# Side-chain changes in a minibinder designed against a phage nuclease

A tyrosine on a loop marks the otherwise largely helical site considered here, on a nuclease from unclassified Caudoviricetes. The starting design, an 81-residue minibinder, meets this surface with its second and third helices and the loop between them.

Target sequence: MANSKFKCSSCKEYFPQAQKIRTNGGNFCSKECSRQKQNKRQANDFKKSKERKSGAPTVEQERAWLDQIAQFVASNGSYPRGSKGKWQHHHLFGRKARHAGKEIGRWAVLPIEFKFHDISSSDPKNITNFPKNYVEAFGSDIHQFLVMCQEIEADQGHLEIPQDILETIAGLG

Starting binder sequence: MKVKEKNLKYVSNEDLKEVAEALKEAMEKVKHVSPTLKLNVVFLAKVASGEIKKPQELKKRLYRLGIKQLKALEEKIKKQQ

Computed backbone of the complex, before any changes:
Amino acid sequence: MANSKFKCSSCKEYFPQAQKIRTNGGNFCSKECSRQKQNKRQANDFKKSKERKSGAPTVEQERAWLDQIAQFVASNGSYPRGSKGKWQHHHLFGRKARHAGKEIGRWAVLPIEFKFHDISSSDPKNITNFPKNYVEAFGSDIHQFLVMCQEIEADQGHLEIPQDILETIAGLG
Amino acid sequence: MKVKEKNLKYVSNEDLKEVAEALKEAMEKVKHVSPTLKLNVVFLAKVASGEIKKPQELKKRLYRLGIKQLKALEEKIKKQQ
């Protein structure tokens, strides 16, 4: 037992204890094997962190997307008229909506002028209280959302909403 | 730019058609076309043909957007030379 060998965590071969390179990632016979194992771990962690199974945004992704929308509104005004007054986040399908196996609800957000969205408003074109009147006057919220995404990309050069999510929402319009 | 900005008091389906056609031509001259631009051109063409009816305010927004996108594509074409 005193001169037992160790197993390299990368190549899986046995080596003398004197050759051991001890790391947080395991025991290695050489710096090359340690480097190869670390590279594989980093690639796997990076791949995992880039994907969310449901398609729902992470907290950071949702904040980035809502911040991007807020920046757009500050420059261009809210929907449907370009007002720079009070506005609210309108979730086209509700926050928990799913379509085609993807959770799109938190992504599908349109900034709508307060009087056309808030439930307490008496405006006859309010989307919450009189959705058909809103659509007749201004068009559908889905089409407005798709137009807004195009406007954001043209102004800011990128979109925080993933392309596959955007295409899923476009299939509903 | 072949399509010149017009008075935005009224945007016709023909105005949208001119922008859609200009966008399609410009897209053929760049190496990369974003999927978002492809979606907008398809949507714009449907509105221009009358397949999808839209109120004037949305037509005005589509027209302005199309002009901005066309300018951006024309800059890309220049850089490819």

All structures and binding outcomes are computed, and none has been tested by experiment. Each trial mutates the best design so far and is compared with it.

## Trial 1: Ser34Asn, Phe43Asn and Arg61Val

The Ser34Asn/Phe43Asn/Arg61Val variant is predicted to bind less strongly. Beforehand, binder Ser34 grazes target Glu153, Phe43 rests on target His143, and Arg61 engages target Tyr79 and Glu151. The variant cannot be placed reliably on the target, and this trial does not separate the effects of its mutations.

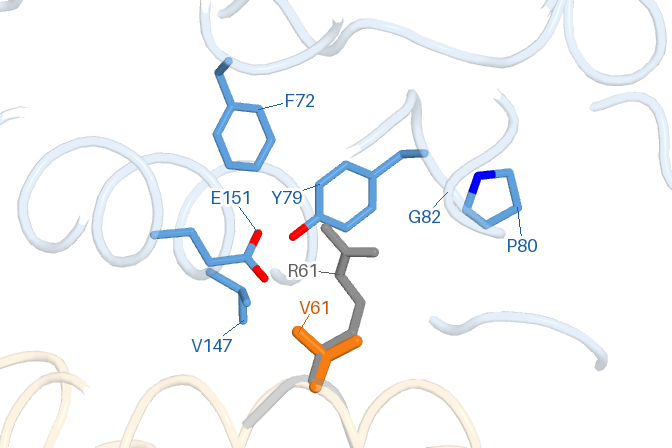
Arg61Val overlaid on the earlier pose near target Tyr79 and Glu151, with the old side chain gray, the new one orange and target residues blue. These views use one predicted model apiece and draw its polar contacts as dashes; some don't hold up in repeat predictions, and the text doesn't count them.

## Trial 2: Pro35Thr

The predicted binding call for Pro35Thr is essentially no change. In binder helix 2, proline lies against target Gln163, whereas threonine lies against target Glu167. One contact apparently substitutes for the other, and the starting design stays.

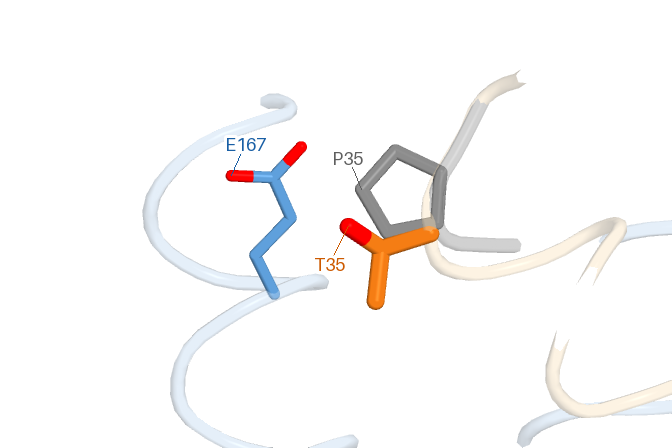
Pro35Thr beside target Glu167, with the old binder overlaid on the new pose.

## Trial 3: Leu37Gly

Variant Leu37Gly, modelled against the target, shows a loss in affinity. Binder Leu37 only brushes target Gln150, and the variant has no dependable pose. So marginal a contact hardly explains the loss; glycine may instead loosen helix 2 or its packing within the binder.

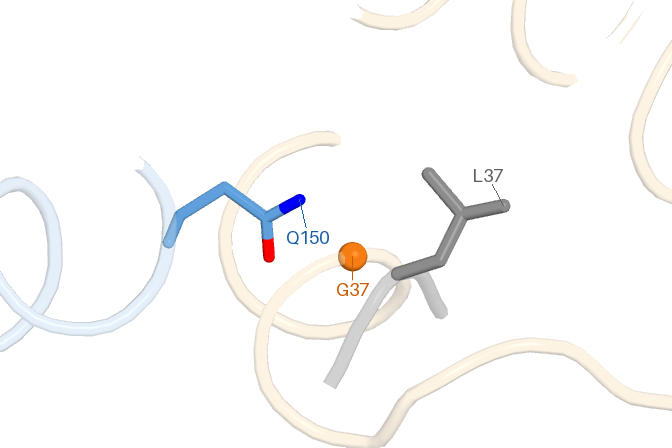
Leu37Gly near target Gln150.

## Trial 4: Arg61Val

The model output for Arg61Val alone is impaired binding. From binder helix 3, arginine packs against and hydrogen-bonds to target Tyr79 while forming a salt bridge with target Glu151. Valine is short, uncharged and lacks side-chain hydrogen-bond donors, which plausibly explains why no convincing complex emerges.

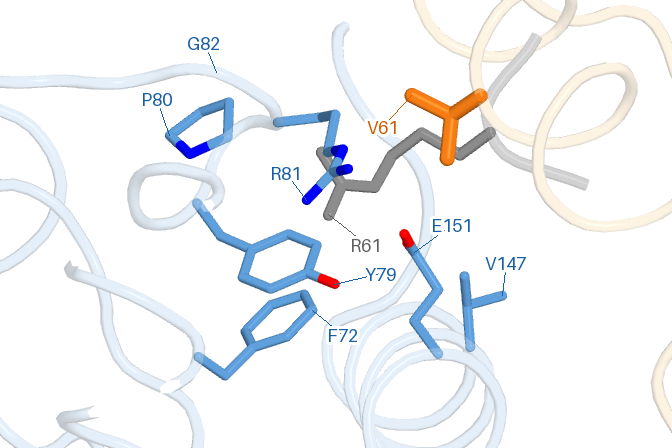
Arg61Val with target Tyr79, Pro80, Val147 and Glu151.

## Trial 5: Leu65Val

Here Leu65Val raises predicted binding. Both side chains, on binder helix 3, sit against target Gln150 and Glu151, so the contacts do not explain the gain. The smaller valine may let the helices settle together more comfortably. Val65 is carried forward.

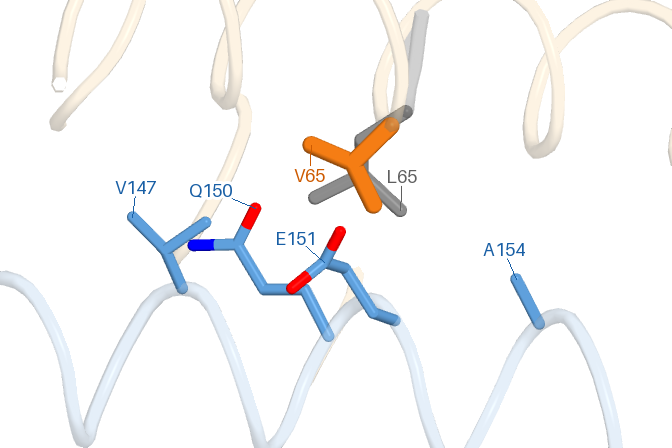
Leu65Val facing target Val147, Gln150, Glu151 and Ala154.

## Trial 6: Thr36Val, Val42Ser and Gln69Asp

The Thr36Val/Val42Ser/Gln69Asp variant is expected to bind far less strongly. In the best design so far, binder Thr36 nestles among target Gln150, Glu153, Leu159 and Leu166 and hydrogen-bonds to target Gln163. Binder Val42 has no steady target contact, and Gln69 skims target Gln150 and Ala154. The variant's placement is uncertain. A lost hydrogen bond, poorer internal packing or a new negative charge near an acidic surface could each contribute.

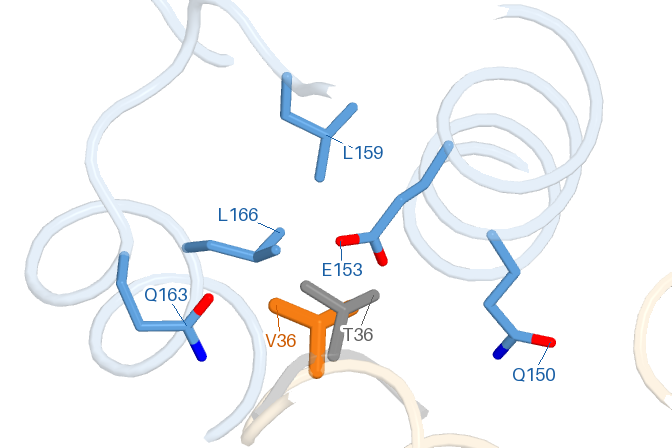
Thr36Val overlaid on the earlier pose, with target Gln150, Glu153, Leu159, Gln163 and Leu166.

## Trial 7: Arg61Ile

The computed binding call for Arg61Ile is a large loss. Binder Arg61 now hydrogen-bonds to the backbone of target Pro80 as well as engaging Tyr79 and Glu151, and its replacement leaves no reliable pose. Isoleucine, like valine, offers only a branched hydrocarbon, suggesting that this position needs arginine's reach and polar tip.

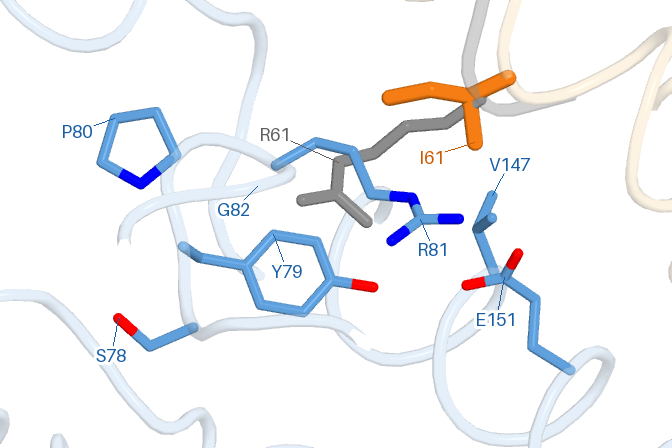
Arg61Ile beside target Tyr79, Pro80 and Glu151.

## Trial 8: Leu39Met, Leu58Gly and Gln69Arg

Variant Leu39Met/Leu58Gly/Gln69Arg, assessed against the target, shows a large loss in predicted affinity. Binder Leu39 and Gln69 originally make glancing contacts, while Leu58 presses against target His143, Gln144 and Val147. The new contacts cannot be established. Removing the Leu58 side chain from helix 3 is a plausible cause, but its effect is not isolated.

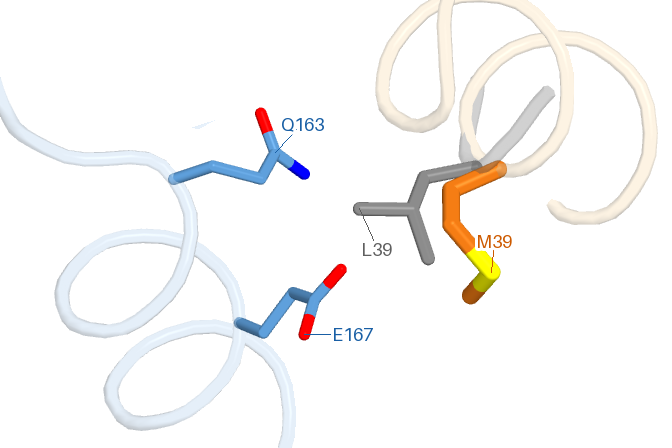
Leu39Met overlaid on the earlier pose near target Gln163 and Glu167.

## Trial 9: Leu39Ile

For Leu39Ile, the model predicts improved binding. Leucine in binder helix 2 scarcely reaches target Gln163 and Glu167, whereas isoleucine packs against Glu167. The two side chains are the same size, so the gain probably reflects shape, with branching nearer the backbone fitting this surface better. Ile39 is kept alongside Val65.

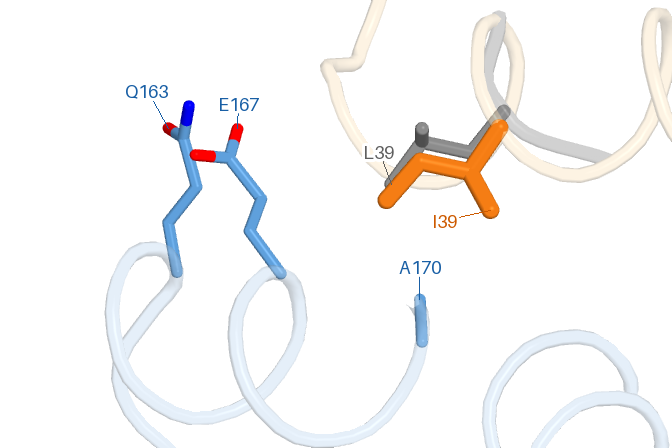
Leu39Ile with target Gln163, Glu167 and Ala170.

## Trial 10: Thr36Val

Here Thr36Val keeps predicted binding about steady. In this background, binder Thr36 contacts target Gln150 and Glu153, and valine adds target Cys149, Leu159 and Leu166. Binder Ile39 also reaches target Ala170, and binder Asn40 gains a hydrogen bond to the backbone of target Leu146. These added contacts bring no clear benefit, and the mutation is not adopted.

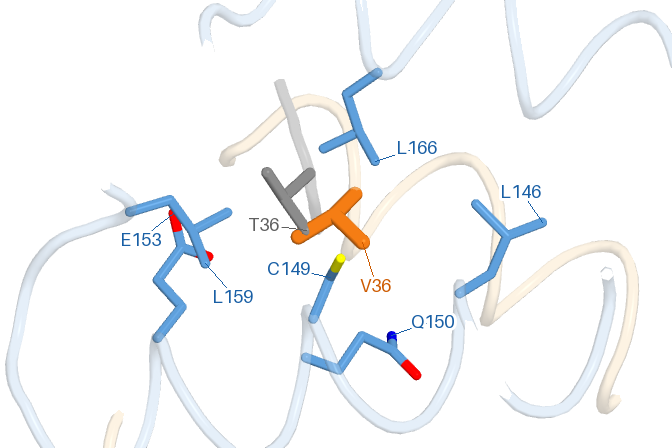
Thr36Val among target Cys149, Gln150, Glu153, Leu159 and Leu166.

## Trial 11: His32Asp, Thr36Ile and Glu75Ala

The His32Asp/Thr36Ile/Glu75Ala variant is predicted to bind much more strongly. Binder Ile36 retains threonine's contacts with target Gln150 and Glu153 and extends into a nonpolar pocket of target Leu146, Cys149, Leu159 and Leu166. Binder Ile39 gains contact with target Ala170, while binder Asn40 packs against target Leu146 and hydrogen-bonds to its backbone.

Binder positions 32, in a loop, and 75, in helix 3, make no steady target contact before or after. Ile36 is thus a likely contributor, although this trial cannot apportion the gain. All three mutations are carried forward.

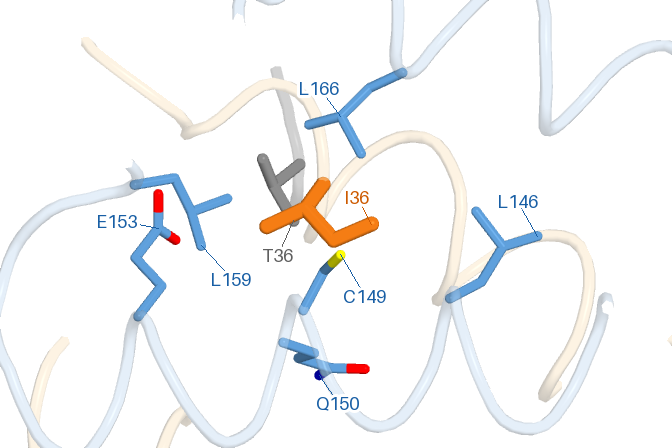
Thr36Ile among target Leu146, Cys149, Leu159 and Leu166.

## Trial 12: Asp15Glu, Lys38Arg and Gln69Asp

The predicted binding call for Asp15Glu/Lys38Arg/Gln69Asp is a large loss. Binder positions 15 and 38 remain without steady target contacts. Position 69 trades packing against target Gln150 for a hydrogen bond to it, while packing is lost between binder Ile36 and target Glu153 and between binder Lys54 and target His143. Repulsion between Asp69 and nearby Glu153 would fit both this result and trial 6, but neither tests Gln69Asp alone.

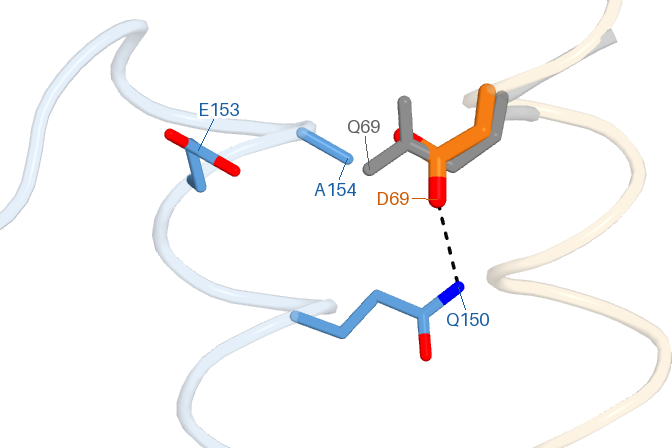
Gln69Asp near target Gln150, Glu153 and Ala154.

## Trial 13: Ile36Val

Variant Ile36Val, modelled against the target, loses affinity. Valine keeps the other pocket contacts but no longer reaches target Leu146, and binder Leu58 loses its packing against target Val147. This isolates a benefit of isoleucine over valine, probably because its extra carbon fills the pocket more completely. Ile36 stays.

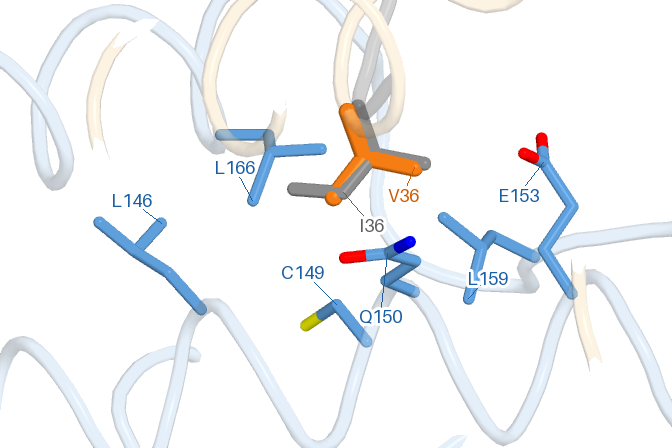
Ile36Val with target Leu146, Cys149, Leu159 and Leu166.

## Trial 14: Pro55Lys

The model output for Pro55Lys is severely impaired binding. Proline, in the loop between binder helices 2 and 3, lies against target Ala137, Phe138 and Gly139; with lysine, no trustworthy pose is found. The compact ring probably both shapes the loop and fits this patch in a way that a flexible, charged chain cannot.

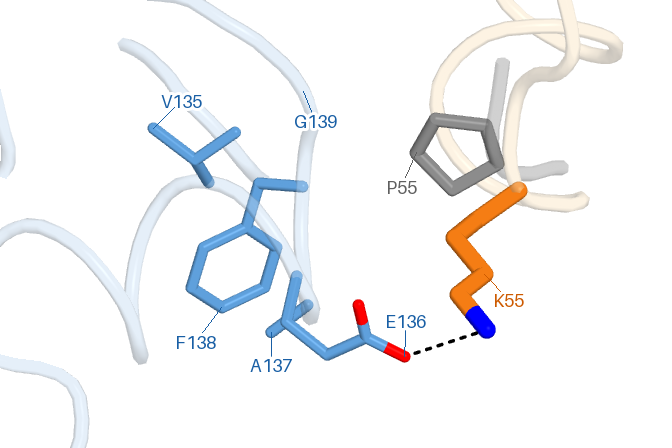
Pro55Lys beside target Ala137, Phe138 and Gly139.

## Trial 15: Arg64Lys

Here Arg64Lys leaves computed binding about the same. Neither residue on binder helix 3 makes a lasting target contact, and the positive charge is conserved, which likely accounts for the tolerance. Arg64 is retained.

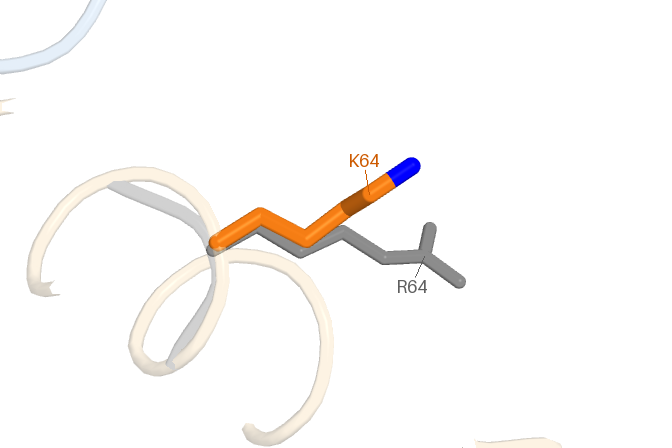
Arg64Lys, with no target residue close enough to be drawn.

## Trial 16: Lys54Leu

The Lys54Leu variant is expected to bind about as strongly. At this binder loop position, leucine preserves packing against target His143 but gives up the hydrogen bond. Binder Phe43 gains contact with target Leu146 and Val147, and binder Ile52 with His143. Conversely, binder Ser34 loses its hydrogen bond to target Glu153, and binder Ile36 parts from target Leu146 and Cys149. The changes may cancel, and Lys54 stays.

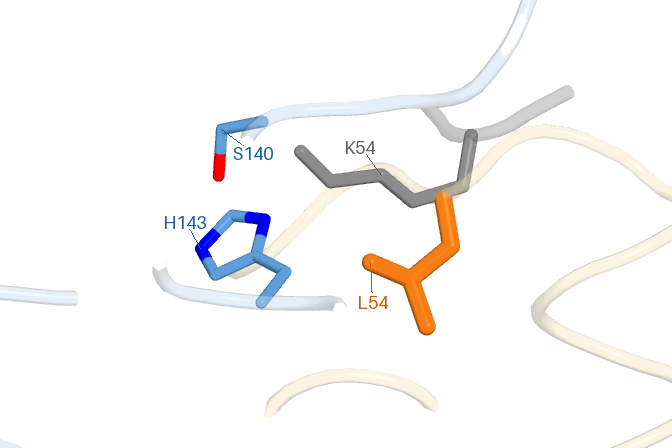
Lys54Leu near target Ser140 and His143.

## Trial 17: Lys38Arg

The computed binding call for Lys38Arg is no appreciable change. Lysine in binder helix 2 has no steady target partner, and arginine only grazes target Gln163 and Glu167. The mutation is not kept, and by itself seems unlikely to explain the loss in trial 12.

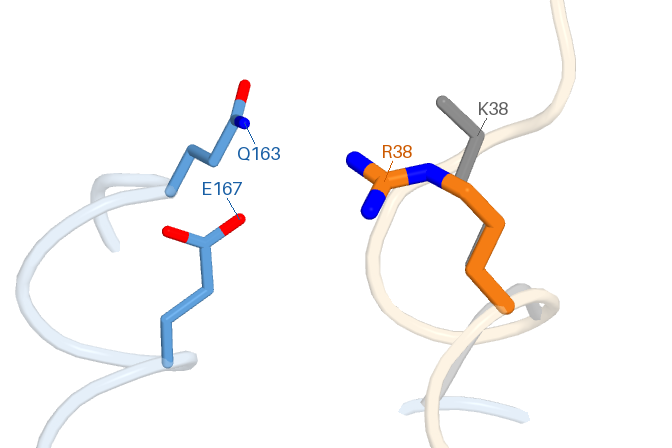
Lys38Arg near target Gln163 and Glu167.

## Trial 18: Leu44Asn

Variant Leu44Asn, assessed against the target, shows a large loss in predicted affinity. Binder Leu44 has no steady target contact, and asparagine merely brushes target Gln150. Elsewhere, binder Phe43, Ile52 and Arg61 gain packing against target Val147, His143 and Glu151, respectively. However, binder Ile36 leaves target Leu146, and the hydrogen bonds from binder Ser34 to target Glu153 and from binder Asn40 to the Leu146 backbone disappear. Leu44 may support the hydrophobic core that positions helix 2.

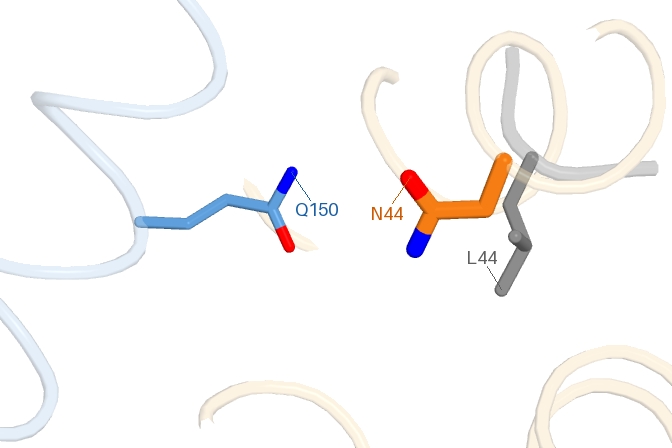
Leu44Asn near target Gln150.

## The final design

The best design overall comes from trial 11 and carries His32Asp, Thr36Ile, Leu39Ile, Leu65Val and Glu75Ala. Its interface is modelled with confidence, and it is predicted to bind far better than the starting design.

Final binder sequence: MKVKEKNLKYVSNEDLKEVAEALKEAMEKVKDVSPILKINVVFLAKVASGEIKKPQELKKRLYRVGIKQLKALEAKIKKQQ

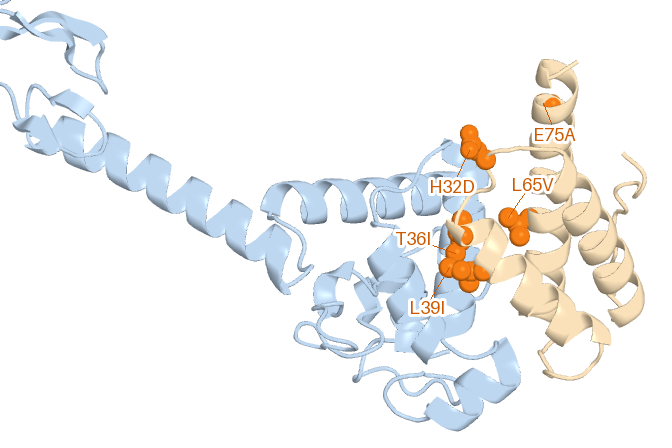
The whole final complex, with the target pale blue, the binder pale orange and side chains that differ from the start as orange spheres.

## What the target wants from a binder

On binder helix 2, the predictions favor isoleucine at position 36, reaching the pocket of target Leu146, Cys149, Leu159 and Leu166, and at position 39, against target Glu167 and Ala170. Binder Ser34 and Asn40 add hydrogen bonds nearby. In the following loop, the predictions favor proline at position 55 against target Ala137 to Gly139. On helix 3, they favor arginine at position 61, linking target Tyr79, Pro80 and Glu151, and valine over leucine at position 65. Binder positions 35, 38, 54 and 64 tolerate the substitutions tried.

The predictions disfavor branched nonpolar replacements for binder Arg61, lysine in place of Pro55 and shortening of Ile36. They also disfavor glycine at position 37 and asparagine at position 44, where leucines may support the fold despite little target contact. Glycine at position 58 and aspartate at position 69 are suspect, although that evidence comes only from combined mutations.